Biochemist: A tyrosine on the target lies against the framework, CDR2 and CDR3 of our starting nanobody all at once. That target is a cupin domain-containing protein from Nitrososphaerota.

Target sequence: MGVKVWRWGSKEWKDVDEGIRRKVVATVEGCMIAVYEIKKGAKVPMHNHPEMQMGVIIEGKGMFRTGGGDVTLVKGDSYSLDSGEYHEFEALEDCIVVDLFIPAREDFKKEVKEPDLII

Starting nanobody: QVQLVESGGGLVQAGGSLRLSCAASGRTSDIVSMGWFRQAPGKERDIVAAILRINDKTYYADSVKGRFTISRDNAKNTVYLQMNSLKPEDTAVYYCNAQRRDSNSVAGIPSWGQGTQVTVSS

Predicted structure:
């Protein structure tokens, strides 16, 4: 037993939309961490997925729009989106966002490398 | 590709009911959710209701909760929207939506029906 480590420097960015790139940082059975960089003015269109999503705004300012209304988030704010919740996000400033998916996104698993085991 | 064929729209008096249906065909195995959006003249397309494929969990916009019910025919990849207690503000083109996964985009791959007009007269 030991700490499994996914080194930040070994991860590759994937361009996933105009002005948006993703780094799948780590995954275990049951959850996955991804980091998004979202340029000011870039918009993730309204969509949903079965995985529950939690996140935190590490840098910047953005707006979520859901069926329950709009909310503006700033650096340090956290959020959650229930399984199946339709949502869109617009970066009002350049954003860095950390997302946790529960369960892990099977479609993203090829983007994450095997961890180093540190005993 | 997923093809979506909508039906059931029409003209109805306020307080009335309509039932929309949407049949999906083609590459349906990757669909993770189906739902309905609507677009009134001069407005953006807004979510109305959605249902997840894996567990039939449903979601509704606040403006339709208690009046609209989304459901699915498990055997045929068909979703339904039962619209009760219709109001003039429900007048819109209603679009069926299916979300497919694609790891090459944040939003995945949406598919849209042709739209069906719902008009609610007072």
């Amino acid at each position: 037993m030991g700490v499994k480590v996914w080194r930040w420097g070994s991860k590759e960015w994937k361009d996933v939309d105009e002005g948006i790139r993703r780094k799948v940082v780590a995954t275990v059975e049951g959850c996955m961490i991804a980091v998004y960089e979202i340029k000011k003015g870039a918009k993730v269109p309204m969509h949903n997925h079965p995985e529950m999503q939690m996140g935190v705004i590490i840098e910047g300012k953005g707006m979520f729009r859901t069926g329950g209304g709009d909310v503006t988030l700033v650096k340090g704010d956290s959020y959650s989106l229930d399984s199946g919740e339709y949502h869109e996000f617009e970066a009002l400033e350049d954003c860095i966002v950390v997302d946790l998916f529960i369960p892990a996104r099977e479609d993203f698993k090829k983007e994450v490398k095997e961890p180093d085991l540190i005993i | 590709q997923v093809q979506l064929v909508e039906s059931g729209g029409g003209l109805v008096q306020a307080g009335g009911s309509l039932r929309l249906s949407c049949a999906a065909s083609g590459r349906t195995s990757d669909i993770v959710s189906m739902g309905w959006f609507r677009q009134a003249p001069g407005k953006e397309r807004d979510i109305v209701a959605a249902i997840l494929r894996i567990n039939d969990k449903t979601y509704y916009a606040d403006s339709v909760k208690g009046r609209f019910t989304i459901s699915r025919d498990n055997a045929k990849n068909t979703v339904y929207l039962q619209m009760n207690s219709l109001k003039p503000e429900d007048t819109a083109v209603y679009y069926c939506n299916a979300q497919r996964r694609d790891s090459n985009s944040v939003a995945g791959i949406p598919s849209w029906g042709q739209g069906t007009q719902v008009t609610v007269s007072s």

Structural biologist: That is Tyr86, which sits beside the target's loop from Pro45 to Glu51. Numbering is sequential along each chain, with no antibody scheme. Every structure and binding change here is a computational prediction, not an observation.

Biochemist: The starting nanobody is our first reference. How do the CDR3 mutations Gln99→Ser/Arg101→Lys affect the predicted favourability of binding?

Structural biologist: It goes down. In the reference, Gln99 rests against the target's His47 and Tyr86, while Arg101 forms salt bridges with its Glu51 and Asp107. The mutant cannot be placed reliably. Shorter side chains may fall short of those partners, but neither mutation can be singled out.

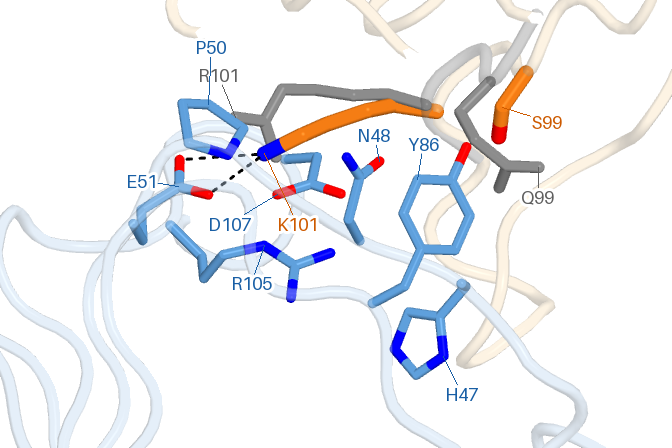
Gln99→Ser/Arg101→Lys near target His47, Glu51, Tyr86 and Asp107, with old side chains gray, new ones orange and target residues blue. Only one of the repeated predictions is pictured each time, with dashes for its possible hydrogen bonds; the text counts only contacts that most of the models share.

Biochemist: Does Ala107→Asn, also in CDR3, compromise predicted recognition?

Structural biologist: Yes, it does. Asparagine touches the target's Pro45 and His47 just as alanine does, but the binder's neighbouring Val106 trades a backbone hydrogen bond to target Asp17 for one to Val16. A larger, polar group may fit less comfortably here.

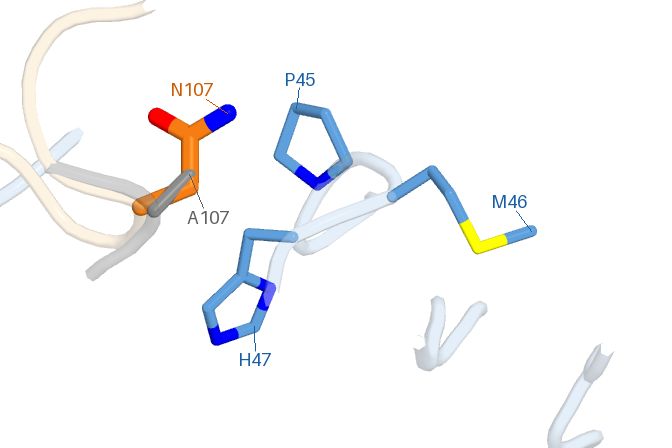
Ala107→Asn beside target Pro45, Met46 and His47.

Biochemist: Does Ala50→Glu/Leu52→Tyr in CDR2 give better predicted affinity than the reference?

Structural biologist: No, far poorer. Ala50 lies against the target's Tyr86, and Leu52 against its Pro50, Ser83 and Gly84. No trustworthy arrangement emerges for the mutant, so crowding or a buried charge is only a guess.

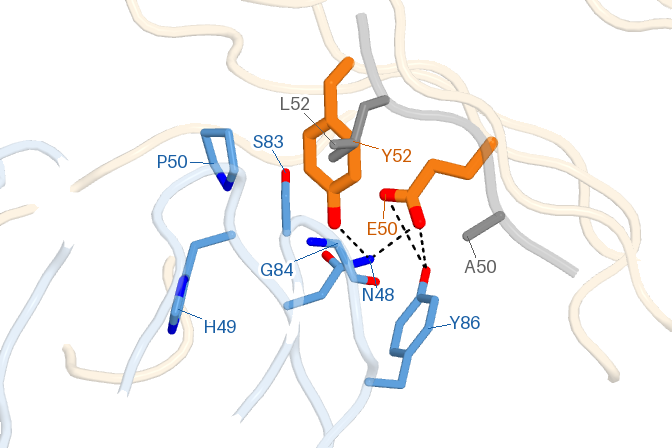
Ala50→Glu/Leu52→Tyr near target Pro50, Ser83, Gly84 and Tyr86.

Biochemist: What does Tyr59→Gly/Ala107→Arg do to the computed favourability of binding?

Structural biologist: It lowers it. Removing the CDR2 tyrosine's ring forfeits its contact with target Glu85. Arginine still meets the target's Pro45 and His47, but binder Val106 again loses its hydrogen bond to target Asp17. Either mutation could be responsible.

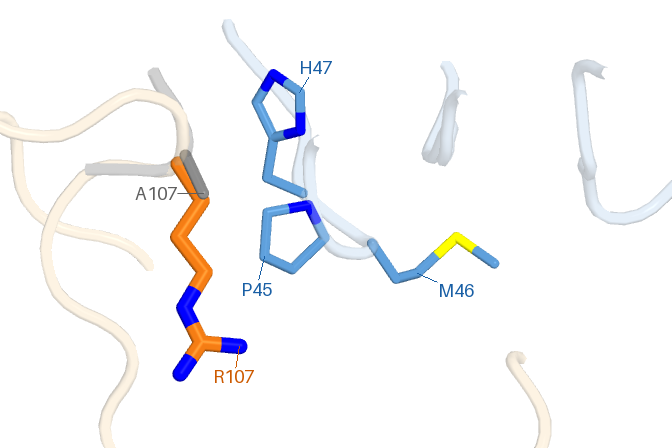
Ala107→Arg beside target Pro45, Met46 and His47.

Biochemist: Is predicted recognition compromised by Asn104→Asp/Ala107→Pro in CDR3?

Structural biologist: Yes, severely. Asn104 hydrogen-bonds to target Lys14 in the reference, and aspartate might seem a natural partner for lysine, while proline restricts the backbone beside the target's Pro45 and His47. The modelled complex is too uncertain to show what either does.

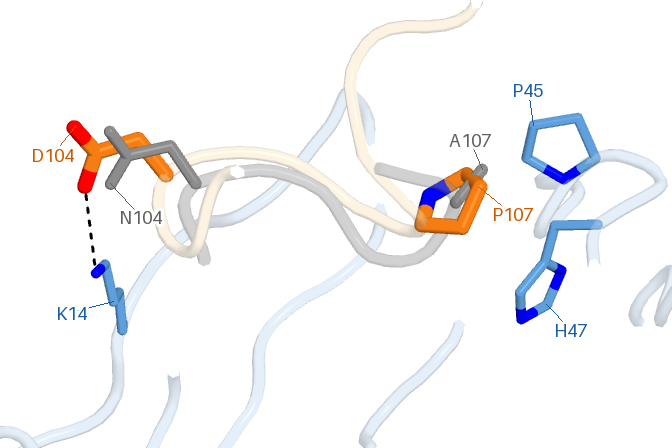
Asn104→Asp/Ala107→Pro near target Lys14, Pro45 and His47.

Biochemist: Does Pro110→Phe, late in CDR3, give better predicted affinity than the reference?

Structural biologist: Yes, and it becomes the new reference. Proline has no consistent contact, whereas phenylalanine reaches target His47, plausibly adding useful buried surface. Elsewhere, binder Lys57 and Gln99 gain hydrogen bonds to the target backbone at Ser83 and Asn48, respectively, although binder Asn97 loses its bond to Tyr86.

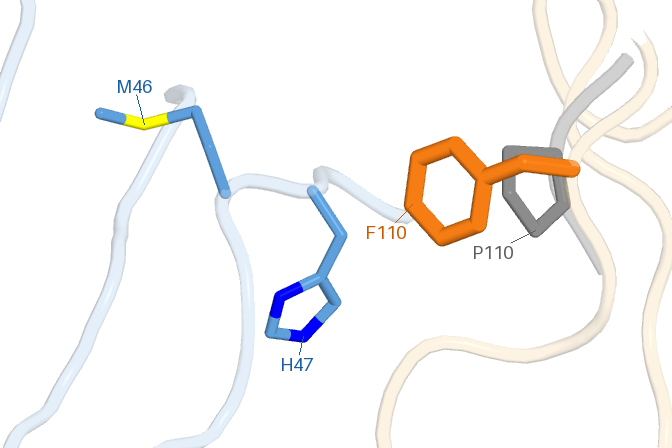
Pro110→Phe beside target Met46 and His47.

Biochemist: With Phe110 in place, how does Val32→Asp in CDR1 affect the predicted favourability of binding?

Structural biologist: It is essentially unaffected, so the reference stays. Valine now only grazes the target's Asn48, His49 and Pro50, and aspartate only grazes Pro50. Such a peripheral position can probably leave a charge in water.

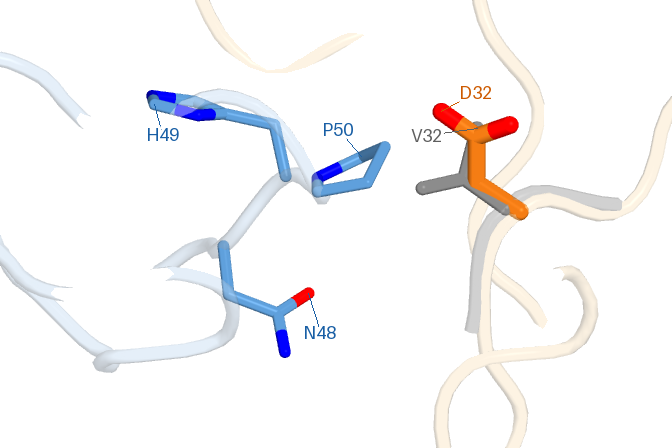
Val32→Asp near target Asn48, His49 and Pro50.

Biochemist: Does Ser105→His in CDR3 compromise predicted recognition?

Structural biologist: No, recognition improves, and His105 joins the reference. Like serine, histidine hydrogen-bonds to target Asp17. The backbone pairing with target Val16 passes from binder position 105 to Val106, which also gains contact with target Ile20, while binder Ser103 settles against target Phe108. The benefit may come from how the whole loop sits.

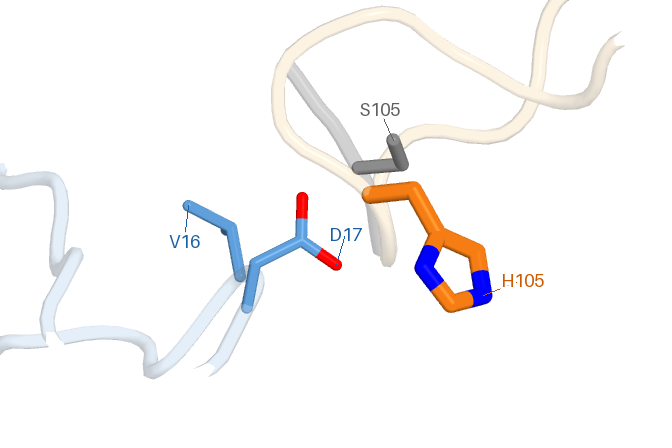
Ser105→His beside target Val16 and Asp17.

Biochemist: Does Val32→Asp/Ala50→Gly give better predicted affinity than that reference?

Structural biologist: Yes, much better, and both are carried forward. Aspartate sits against target Pro50, which valine only brushes. Glycine has less contact with target Tyr86 than alanine, while the binder's framework Ala61 now reaches target Gly67. Losing a methyl group may let that face settle closer. Asp32 alone makes little difference on the earlier reference, which hints at glycine or the combination, but glycine is never tried alone.

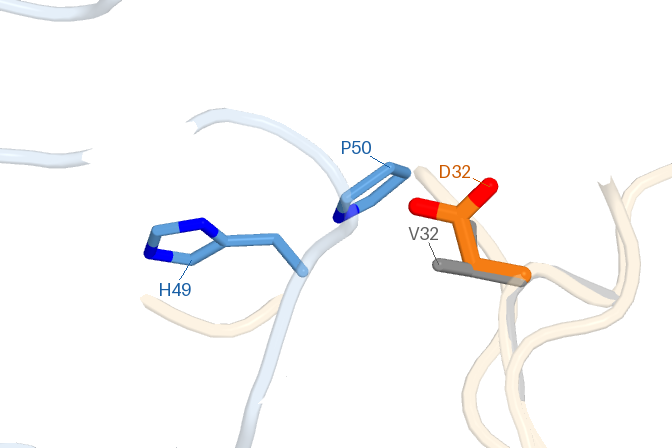
Val32→Asp near target His49 and Pro50.

Biochemist: How does the computed favourability of binding respond to Gln99→Tyr?

Structural biologist: It falls. Tyrosine keeps hydrogen bonds to target Asn48, including its backbone, but gives up glutamine's contact with target His47. Binder His105 also loses its bond to target Asp17. The rigid ring may fit less well than a slender amide.

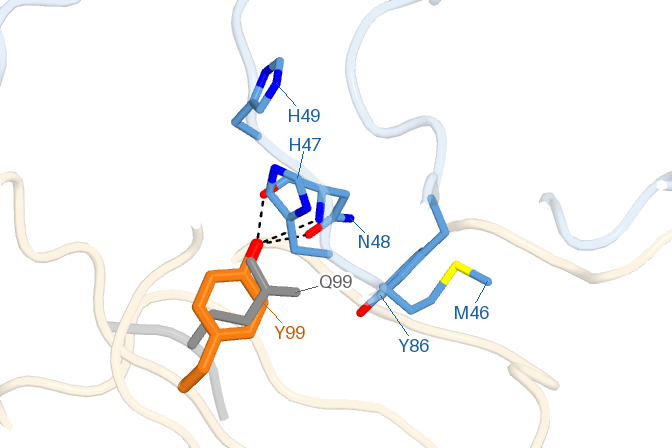
Gln99→Tyr near target His47, Asn48 and Tyr86.

Biochemist: Does Ser33→Thr in CDR1 compromise predicted recognition?

Structural biologist: No, it is about the same, and serine stays. Threonine preserves the hydrogen bond to target Asn48 and adds some contact there, while binder Leu52 slips off target His49. A small hydroxyl side chain seems sufficient.

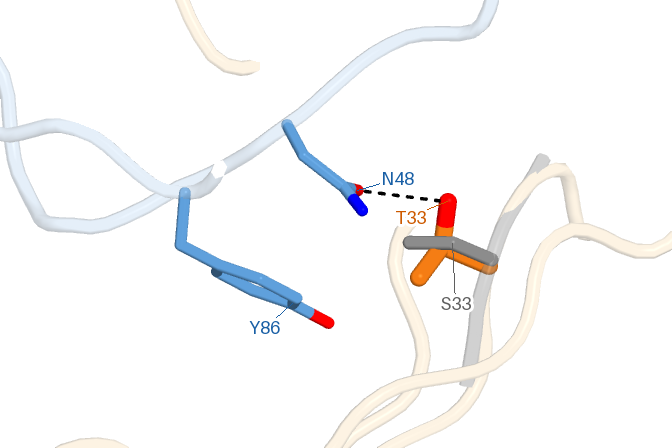
Ser33→Thr near target Asn48 and Tyr86.

Biochemist: Does Ser103→Ile in CDR3 give better predicted affinity than the reference?

Structural biologist: No, about equal, so it is not kept. Serine hydrogen-bonds to target Lys14 and touches Phe108; isoleucine instead leans on the target's Lys14 and Asp107. Both keep a backbone hydrogen bond to target Arg22, which may explain the tolerance.

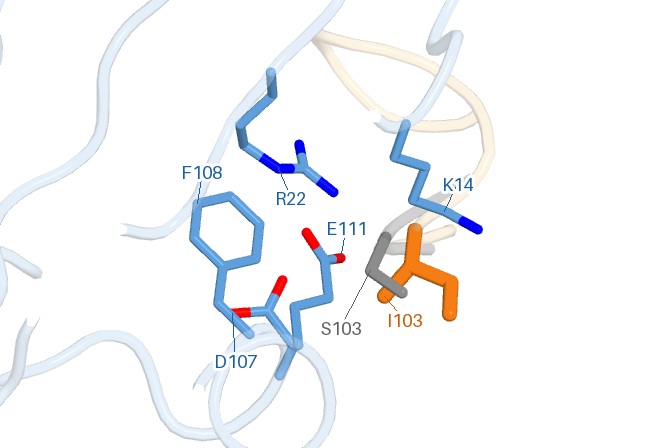
Ser103→Ile among target Lys14, Arg22, Asp107 and Phe108.

Biochemist: What happens to the predicted favourability of binding with Ser33→Leu/Gly35→Asn in CDR1?

Structural biologist: It drops sharply. Leucine touches the target's Asn48 and Tyr86 but cannot make serine's hydrogen bond. Asparagine does gain a bond to Tyr86, which glycine hardly reaches. Yet binder Phe37 loses Tyr86, and binder Leu52 loses the target's His49 and Gly84. Together, the larger side chains may prop the surfaces apart.

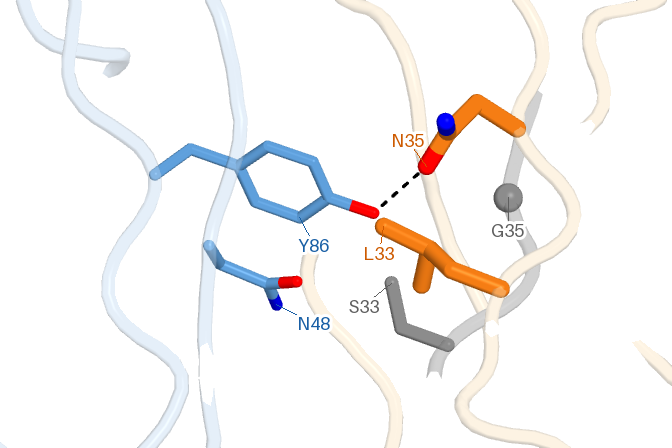
Ser33→Leu/Gly35→Asn near target Asn48 and Tyr86.

Biochemist: Does Asp32→Pro compromise predicted recognition?

Structural biologist: No, it is roughly unchanged, and aspartate remains. Both residues rest against target Pro50, though with proline binder Leu52 loses touch with target His49. The negative charge appears dispensable.

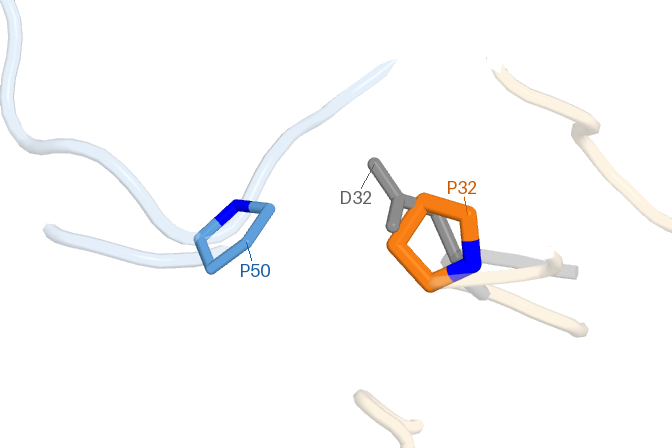
Asp32→Pro beside target Pro50.

Biochemist: Does Leu52→Glu/Gln99→Leu give better predicted affinity than the reference?

Structural biologist: No, poorer. Glutamate only skims the target's His49, Pro50 and Gly84, where leucine sits snugly. At position 99, leucine keeps contact with target His47 but cannot hydrogen-bond to Asn48. Binder Phe37 also loses target Tyr86. Both mutations remove contacts, so their shares of the cost are unclear.

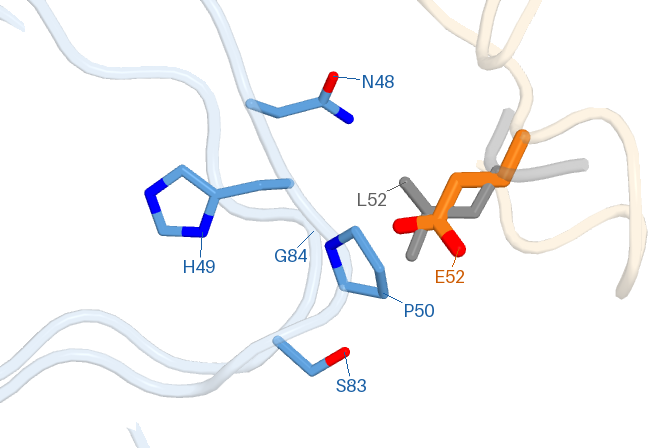
Leu52→Glu near target Asn48, His49, Pro50, Ser83 and Gly84.

Biochemist: Which design comes out best overall?

Structural biologist: The one carrying Val32→Asp/Ala50→Gly/Ser105→His/Pro110→Phe. It is predicted to bind far better than the start, with a confidently modelled interface.

Final nanobody: QVQLVESGGGLVQAGGSLRLSCAASGRTSDIDSMGWFRQAPGKERDIVAGILRINDKTYYADSVKGRFTISRDNAKNTVYLQMNSLKPEDTAVYYCNAQRRDSNHVAGIFSWGQGTQVTVSS

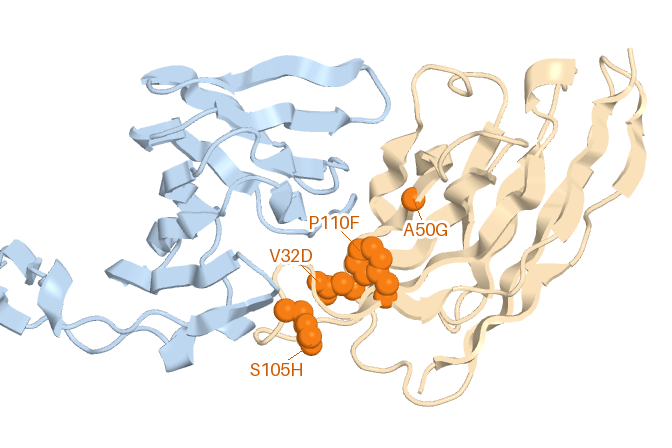
The whole final complex, with the target pale blue, the binder pale orange and side chains that differ from the start as orange spheres.

Biochemist: So what does this target want from a binder?

Structural biologist: The predictions favour surrounding the target's Tyr86 with the binder's hydrophobic Phe37, Ile47 and Tyr59, while leaving room with glycines at 35 and 50. Along the target's Pro45 to Glu51 loop, they favour an aromatic ring at binder position 110, a small residue at 107, leucine at 52, and hydrogen bonds to Asn48 from Gln99 and a serine or threonine at 33.

The rest of CDR3 supplies Arg101 for the target's Glu51 and Asp107, Asn104 for its Lys14, His105 for its Asp17, and Val106 for its hydrophobic patch of Val16, Ile20, Tyr36 and Val44. Binder positions 32 and 103 look tolerant. The predictions argue against replacing Gln99, enlarging Ala107, adding bulk beside target Tyr86 or putting a charge at binder position 52, although the last two warnings rest only on paired mutations.